Nanobody design against a DUF1127 domain-containing protein

The target is a DUF1127 domain-containing protein from Rhodobacterales.

Target sequence: MSYAQTYSGTAATGTFARLKSSISEKLARRKVYRTTLNELSALSDRELRDLGLARSSLRGIAWQAAYDN

Starting nanobody, numbered sequentially along the chain: ELQLVESGGGLVQAGGSLTVSCAASGRTDNIINEGWSRQAPGKERELVAVIAKSGLTAYADTVKGRFTISRDNAKNTLYLQMNSLKPEDTAMYYCAAKVRGPGIVSYWGQGTQVTVSG

All structures and binding outcomes here are computed predictions, not laboratory measurements.

With Asn33Phe, the binder is predicted to bind the target about as tightly as before. In CDR1, Asn33 hydrogen-bonds to the backbone of target Glu39, whereas phenylalanine rests against target Glu39, Leu40 and Leu43. Binder Ile32 and Lys98 lose their packing with target Ala42, so gains and losses may cancel. The starting sequence remains the working design.

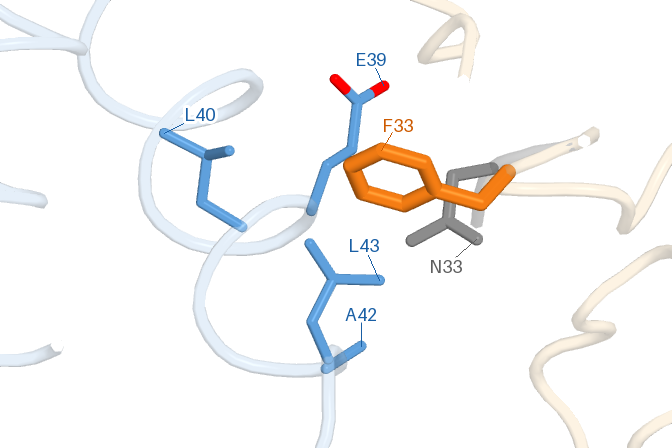
Asn33Phe, with the old side chain in gray, the new one in orange, and target Glu39, Leu40, Ala42 and Leu43 in blue. Dashes in these pictures mark polar contacts in a single prediction; the text goes by what most predictions agree on, which may be fewer bonds.

In the Lys98Thr variant, the binder's predicted hold on the target is weaker. Lys98 in CDR3 lies along target Ala42 and Leu43 and forms a salt bridge with target Glu47. The short, uncharged threonine only grazes Ala42, which suggests that lysine's reach, its charge or both matter. Lys98 stays.

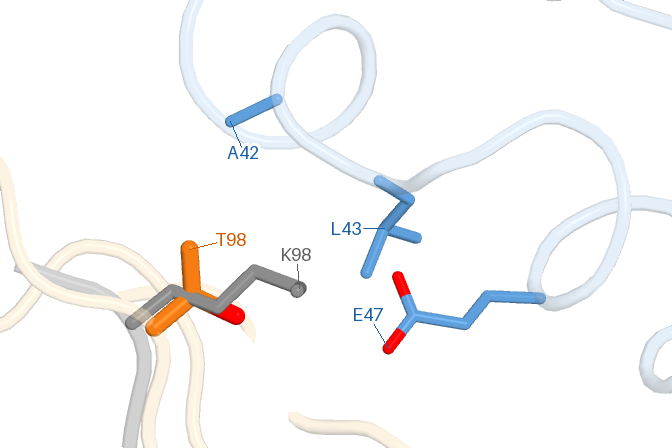
Lys98Thr beside target Ala42, Leu43 and Glu47.

Once Asn33Asp is made, the binder is expected to grip the target about as tightly as the working design does. Aspartate gives up the hydrogen bond to the backbone of target Glu39 and leans against that residue, bringing two negative charges together. The position seems to tolerate this, but the mutation is not kept.

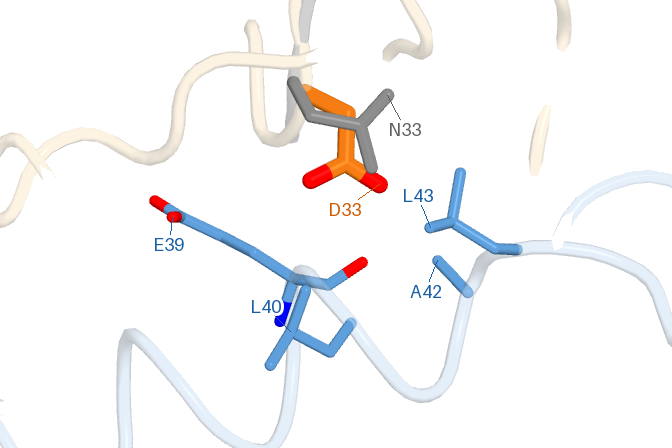
Asn33Asp with target Glu39, Leu40, Ala42 and Leu43.

With Ser54Asp, the modelled binder holds the target less tightly. Both the old and new CDR2 side chains hydrogen-bond to target Thr36, but aspartate also places a negative charge near target Glu39. Repulsion is the likely cost, although a similar pairing is tolerated at binder position 33. Ser54 stays.

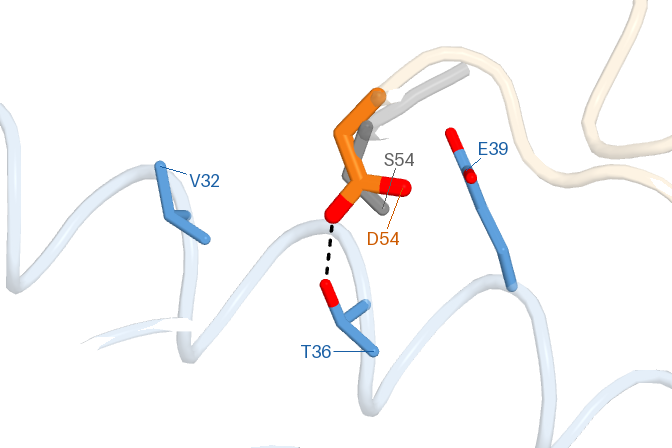
Ser54Asp near target Val32, Thr36 and Glu39.

In the Lys53Val + Tyr59His + Lys98Met + Ile104Thr variant, the predicted hold is far weaker. In the working design, Lys53 meets target Glu39, Tyr59 brushes target Leu51, Lys98 pairs with target Glu47, and Ile104 sits on target Ala42. The variant cannot be placed reliably on the target, so its contacts are unknown. Removing the charge of Lys98 may contribute, but no mutation is isolated, and all are dropped.

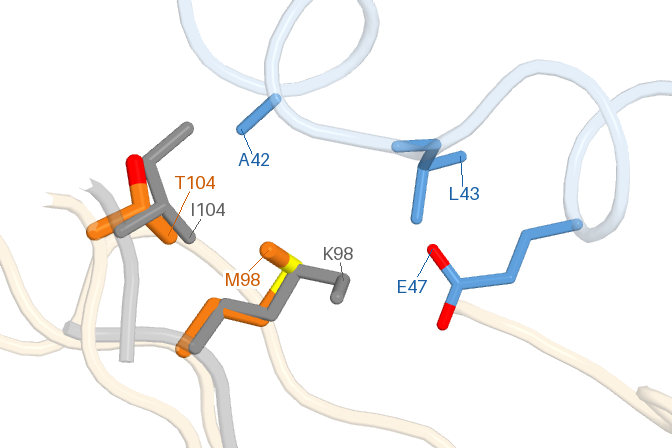
Lys98Met + Ile104Thr, overlaid on the working design's pose, with target Ala42, Leu43 and Glu47.

Once Tyr59Met is made, the computed grip is about the same as the working design's. Tyrosine and methionine both make only glancing contact with target Leu51, so this CDR2 position probably contributes little. Tyr59 is retained.

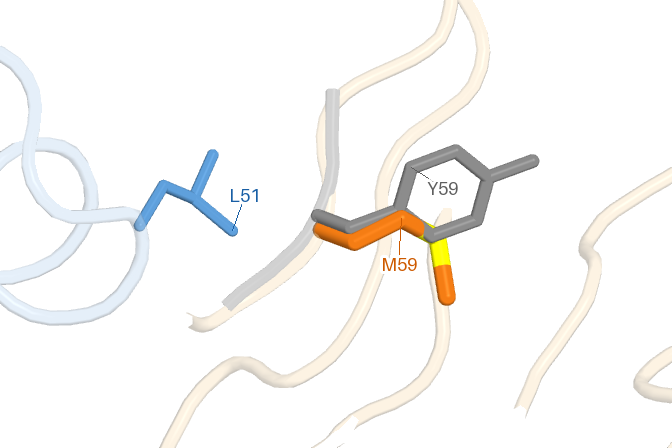
Tyr59Met next to target Leu51.

With Ile32Asn + Ala52Tyr + Lys98Leu + Ile104Trp, the binder is predicted to bind far less tightly. The original residues together cover target Glu39, Ala42, Leu43 and Glu47, and no trustworthy arrangement emerges for their replacements. Two bulky rings and the removal of the salt-bridging lysine are plausible causes, though their effects cannot be separated. The set is discarded.

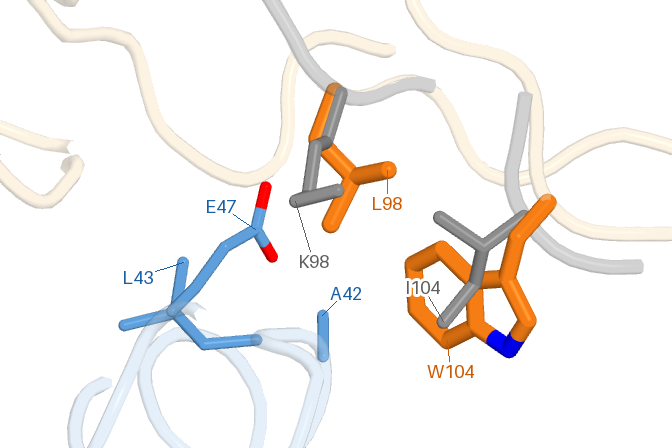
Lys98Leu + Ile104Trp, overlaid on the working design's pose, with target Ala42, Leu43 and Glu47.

In the Ile32Asp + Leu56Ile + Tyr59Ala + Arg100Tyr variant, the modelled hold is weaker. Binder Asp32 still touches target Glu39 but now brings a like charge to it. Binder residue 56 shifts from target Leu40 to Thr36 while keeping Ala65. The binder's Ala59 skims target Leu51 as tyrosine does, and its Tyr100 loses arginine's faint contact with target Asn38. Charge repulsion is one possible explanation, and none of these mutations is kept.

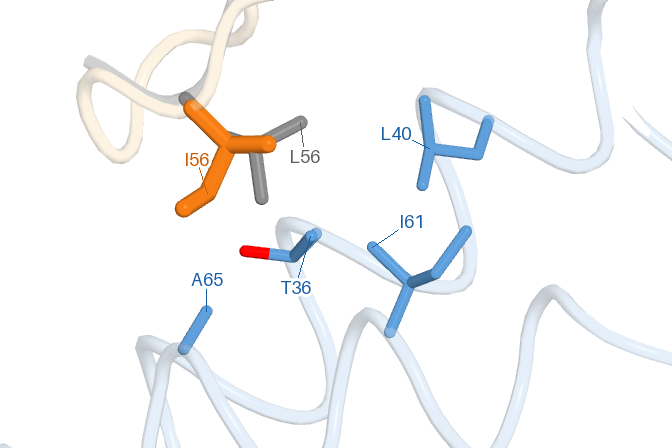
Leu56Ile among target Thr36, Leu40, Ile61 and Ala65.

Once Ala58Leu is made, the binder is expected to grip more tightly than the working design does. Alanine at this CDR2 position hardly reaches target Leu51 and Leu53, while leucine settles against both. Covering this hydrophobic patch apparently outweighs the loss of contact between binder Val50 and target Leu51. Ala58Leu enters the working design.

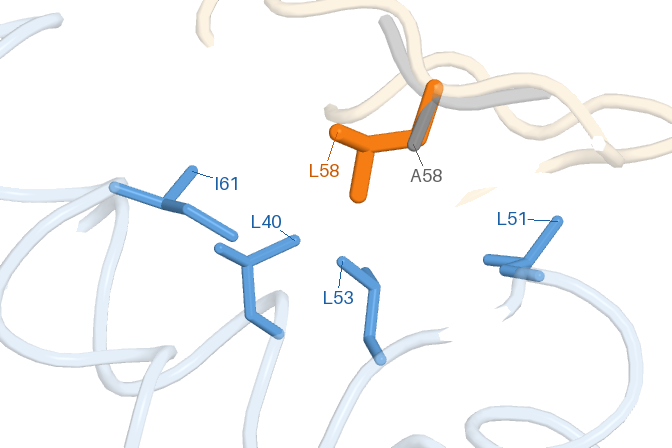
Ala58Leu with target Leu40, Leu51, Leu53 and Ile61.

With Ser106Glu, predicted binding is about as tight as before. Ser106 in CDR3 has no consistent contact with the target. Glutamate comes near the like charge of target Glu47 with no evident penalty, perhaps because it can turn toward solvent. The working design is unchanged.

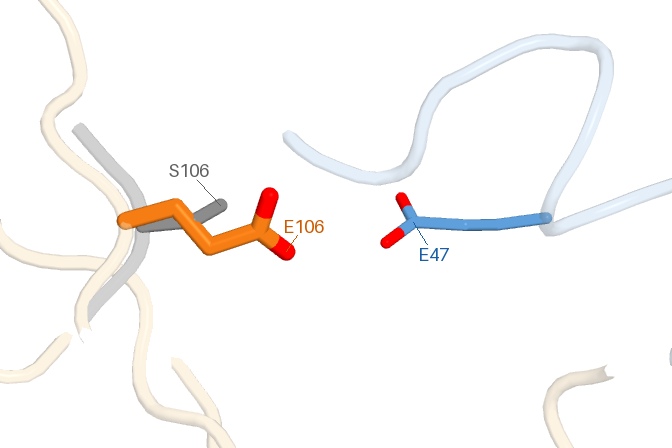
Ser106Glu near target Glu47.

In the Leu56Val variant, the computed hold is stronger. Leu56 in CDR2 lies against target Leu40, and the smaller valine lies against target Thr36 instead. Binder Val50 gains contact with target Leu43 and binder Leu58 with target Ile61, while binder Ile32 loses its packing with target Glu39. The shorter side chain may let CDR2 seat more closely. Leu56Val is carried forward.

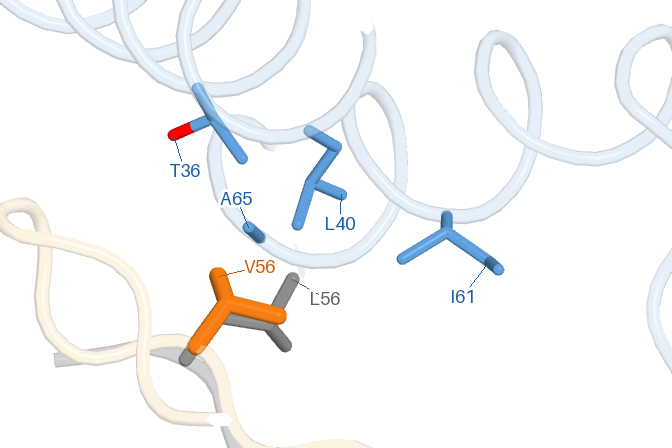
Leu56Val among target Thr36, Leu40, Ile61 and Ala65.

Once Ile32Leu + Lys53Gly + Ser54Thr + Ser106Glu are made, the binder is predicted to grip more tightly than the working design does. Its Leu32 reaches target Glu39 as well as Ala42, and its Gly53 replaces lysine's packing against Glu39 with a backbone hydrogen bond. Binder Thr54 keeps serine's bond to target Thr36 and its backbone bond to Glu39, loses the side-chain bond to Glu39, and adds contact with target Thr35. Binder Glu106 again sits near target Glu47.

Nearby, binder Ala52 moves from target Glu39 to Leu40, and binder Lys98 trades contact with target Leu43 for a hydrogen bond to the backbone of target Ala42. Since Ser106Glu alone is neutral on an earlier design, the gain probably lies among the other three mutations. All four join the working design.

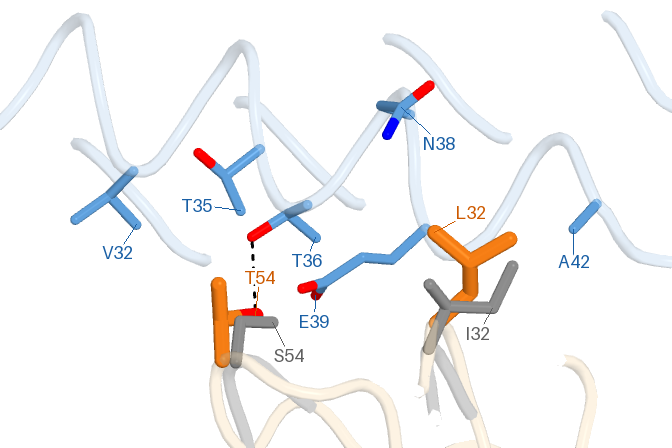
Ile32Leu + Ser54Thr with target Val32, Thr35, Thr36, Asn38, Glu39 and Ala42.

With Ala52Arg, the modelled binder binds far less tightly. Ala52 in CDR2 fits against target Leu40. Arginine touches both Glu39 and Leu40, but binder Leu32, Val50 and Val56 lose their packing with target Glu39, Leu43 and Thr36, respectively. Its bulk seems to disturb the surrounding fit, and it forms no salt bridge to compensate. Ala52 stays.

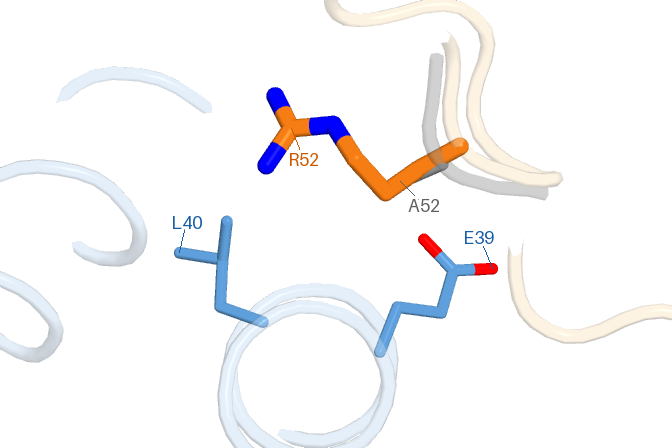
Ala52Arg beside target Glu39 and Leu40.

In the Asn33Val variant, the predicted hold is essentially unchanged. Valine exchanges the hydrogen bond to the backbone of target Glu39 for packing against Glu39 and Leu40, and binder Val50 regains target Leu51. As with phenylalanine, the exchange looks even. Asn33 is retained.

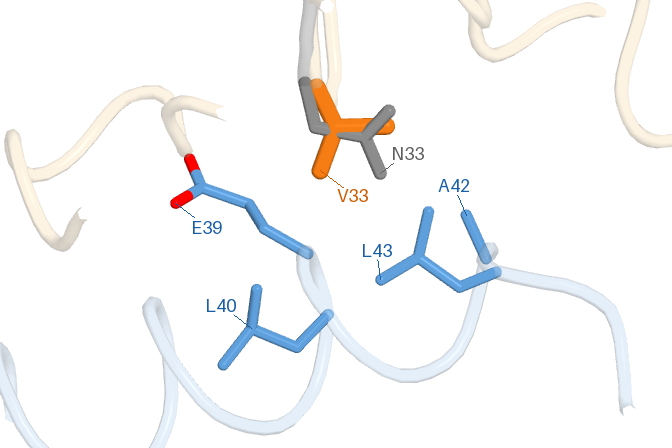
Asn33Val with target Glu39, Leu40, Ala42 and Leu43.

Once Arg100Gln is made, the expected grip is about equal to the working design's. Arg100 in CDR3 now hydrogen-bonds to target Asn38, whereas glutamine makes no lasting contact, so that bond seems to be worth little. The mutation is not adopted.

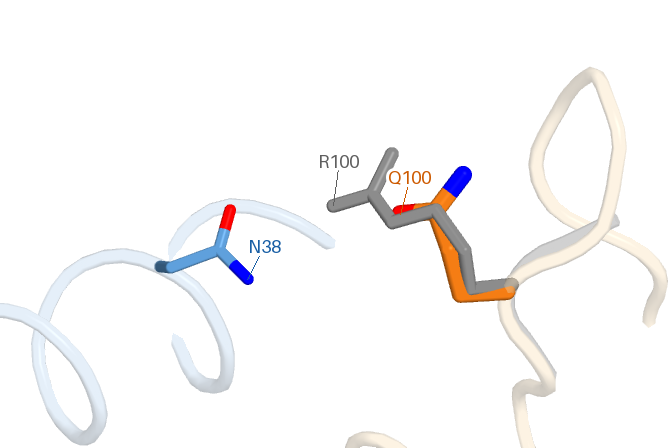
Arg100Gln near target Asn38.

With Leu58Phe, computed binding is far weaker. Binder Leu58 nests among target Leu40, Leu51, Leu53 and Ile61, and phenylalanine keeps all but Leu51. Binder Ala52 slips from target Leu40 to Glu39, and binder Lys98 loses its bond to target Ala42. New contacts from binder Val50 to target Leu51 and binder Thr54 to target Glu39 do not make up for this. The rigid ring probably fits the patch poorly, and Leu58 stays.

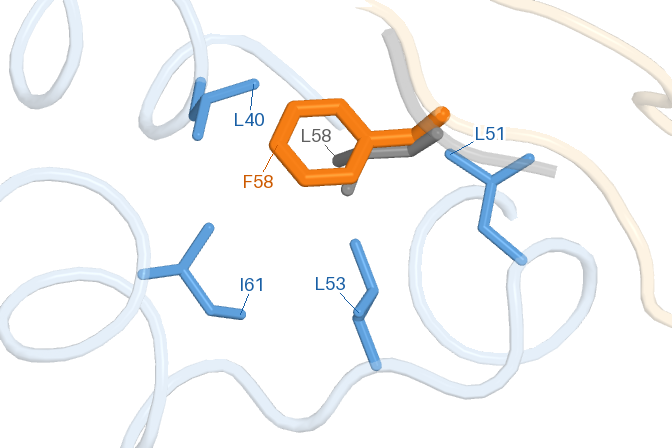
Leu58Phe among target Leu40, Leu51, Leu53 and Ile61.

In the Leu32Val + Ala52Arg + Leu58Asp + Tyr59Phe variant, the predicted hold is far weaker. Binder Val32 scarcely reaches target Glu39 and Ala42, and binder Asp58 only grazes the hydrophobic patch. The binder's Arg52 again meets target Glu39 and Leu40, its Phe59 remains marginal, and its Thr54 and Val56 lose their contacts with target Thr36. Ala52Arg is already very costly alone, and a charge at position 58 may add to the damage. Nothing is carried forward.

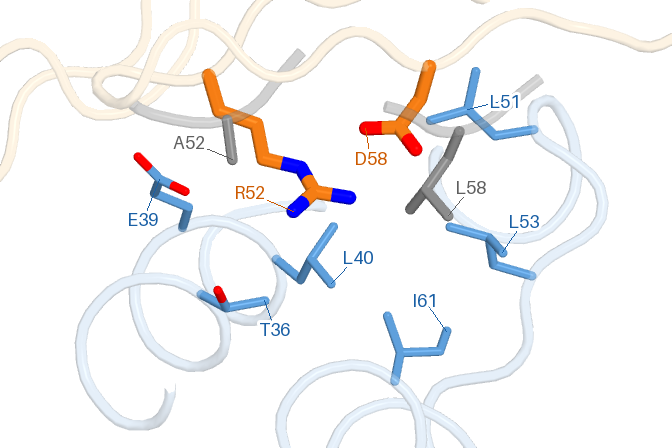
Ala52Arg + Leu58Asp with target Thr36, Glu39, Leu40, Leu51, Leu53 and Ile61.

Once Leu32Asn + Ala52Asn + Gly53Lys + Val56Asn are made, the binder is expected to grip far more loosely than the working design does. Its Asn32 and Asn52 add hydrogen bonds to target Glu39, and its Lys53 keeps the backbone bond there. However, binder residue 32 loses target Ala42, residues 52 and 58 lose target Leu40, Asn56 only brushes target Thr36 and Ala65, and Thr54 loses its backbone bond to Glu39. The new polar contacts seem a poor substitute for the lost packing, and the set is dropped.

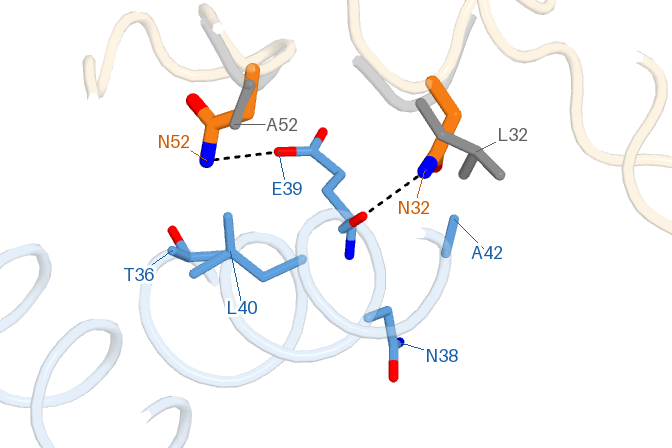
Leu32Asn + Ala52Asn with target Thr36, Asn38, Glu39, Leu40 and Ala42.

The best design overall carries Ile32Leu + Lys53Gly + Ser54Thr + Leu56Val + Ala58Leu + Ser106Glu. It has a confidently modelled interface and is predicted to bind far more tightly than the starting nanobody.

Final sequence: ELQLVESGGGLVQAGGSLTVSCAASGRTDNILNEGWSRQAPGKERELVAVIAGTGVTLYADTVKGRFTISRDNAKNTLYLQMNSLKPEDTAMYYCAAKVRGPGIVEYWGQGTQVTVSG

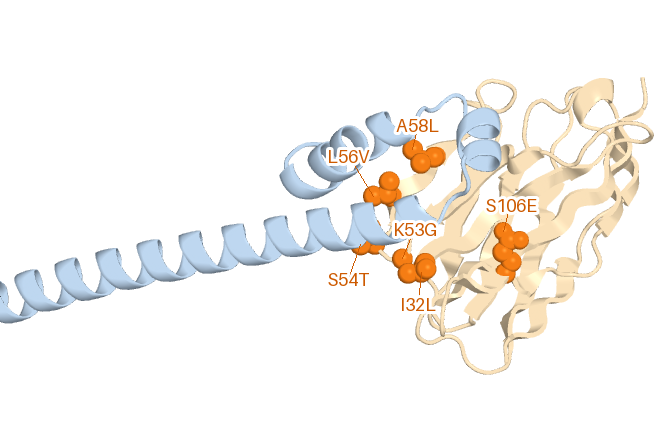
The final complex, with the target in pale blue, the binder in pale orange, and side chains that differ from the start as orange spheres.

The predictions favor a binder whose CDR2 fits closely against this mostly helical site. That means leucine at 58 for the target's Leu40, Leu51, Leu53 and Ile61 patch, a compact valine at 56, a small residue at 52, and an uncharged hydrogen-bonding side chain at 54 facing target Thr36. Binder Leu32, Gly53 and Thr54 are supported only as a group. In CDR3, the predictions favor keeping Lys98 paired with target Glu47. Binder framework residues Glu44, Arg45 and Leu47 also engage target Arg46, Glu47, Asp50 and Leu51, but no trial varies them.

Binder positions 33, 59, 100 and 106 tolerate the single mutations tried. The predictions argue against a bulky residue at 52, an aromatic ring at 58, an acid at 54 and a short neutral side chain at 98. Less certainly, they also disfavor a charge at 58 and trading nonpolar packing for extra hydrogen bonds to target Glu39.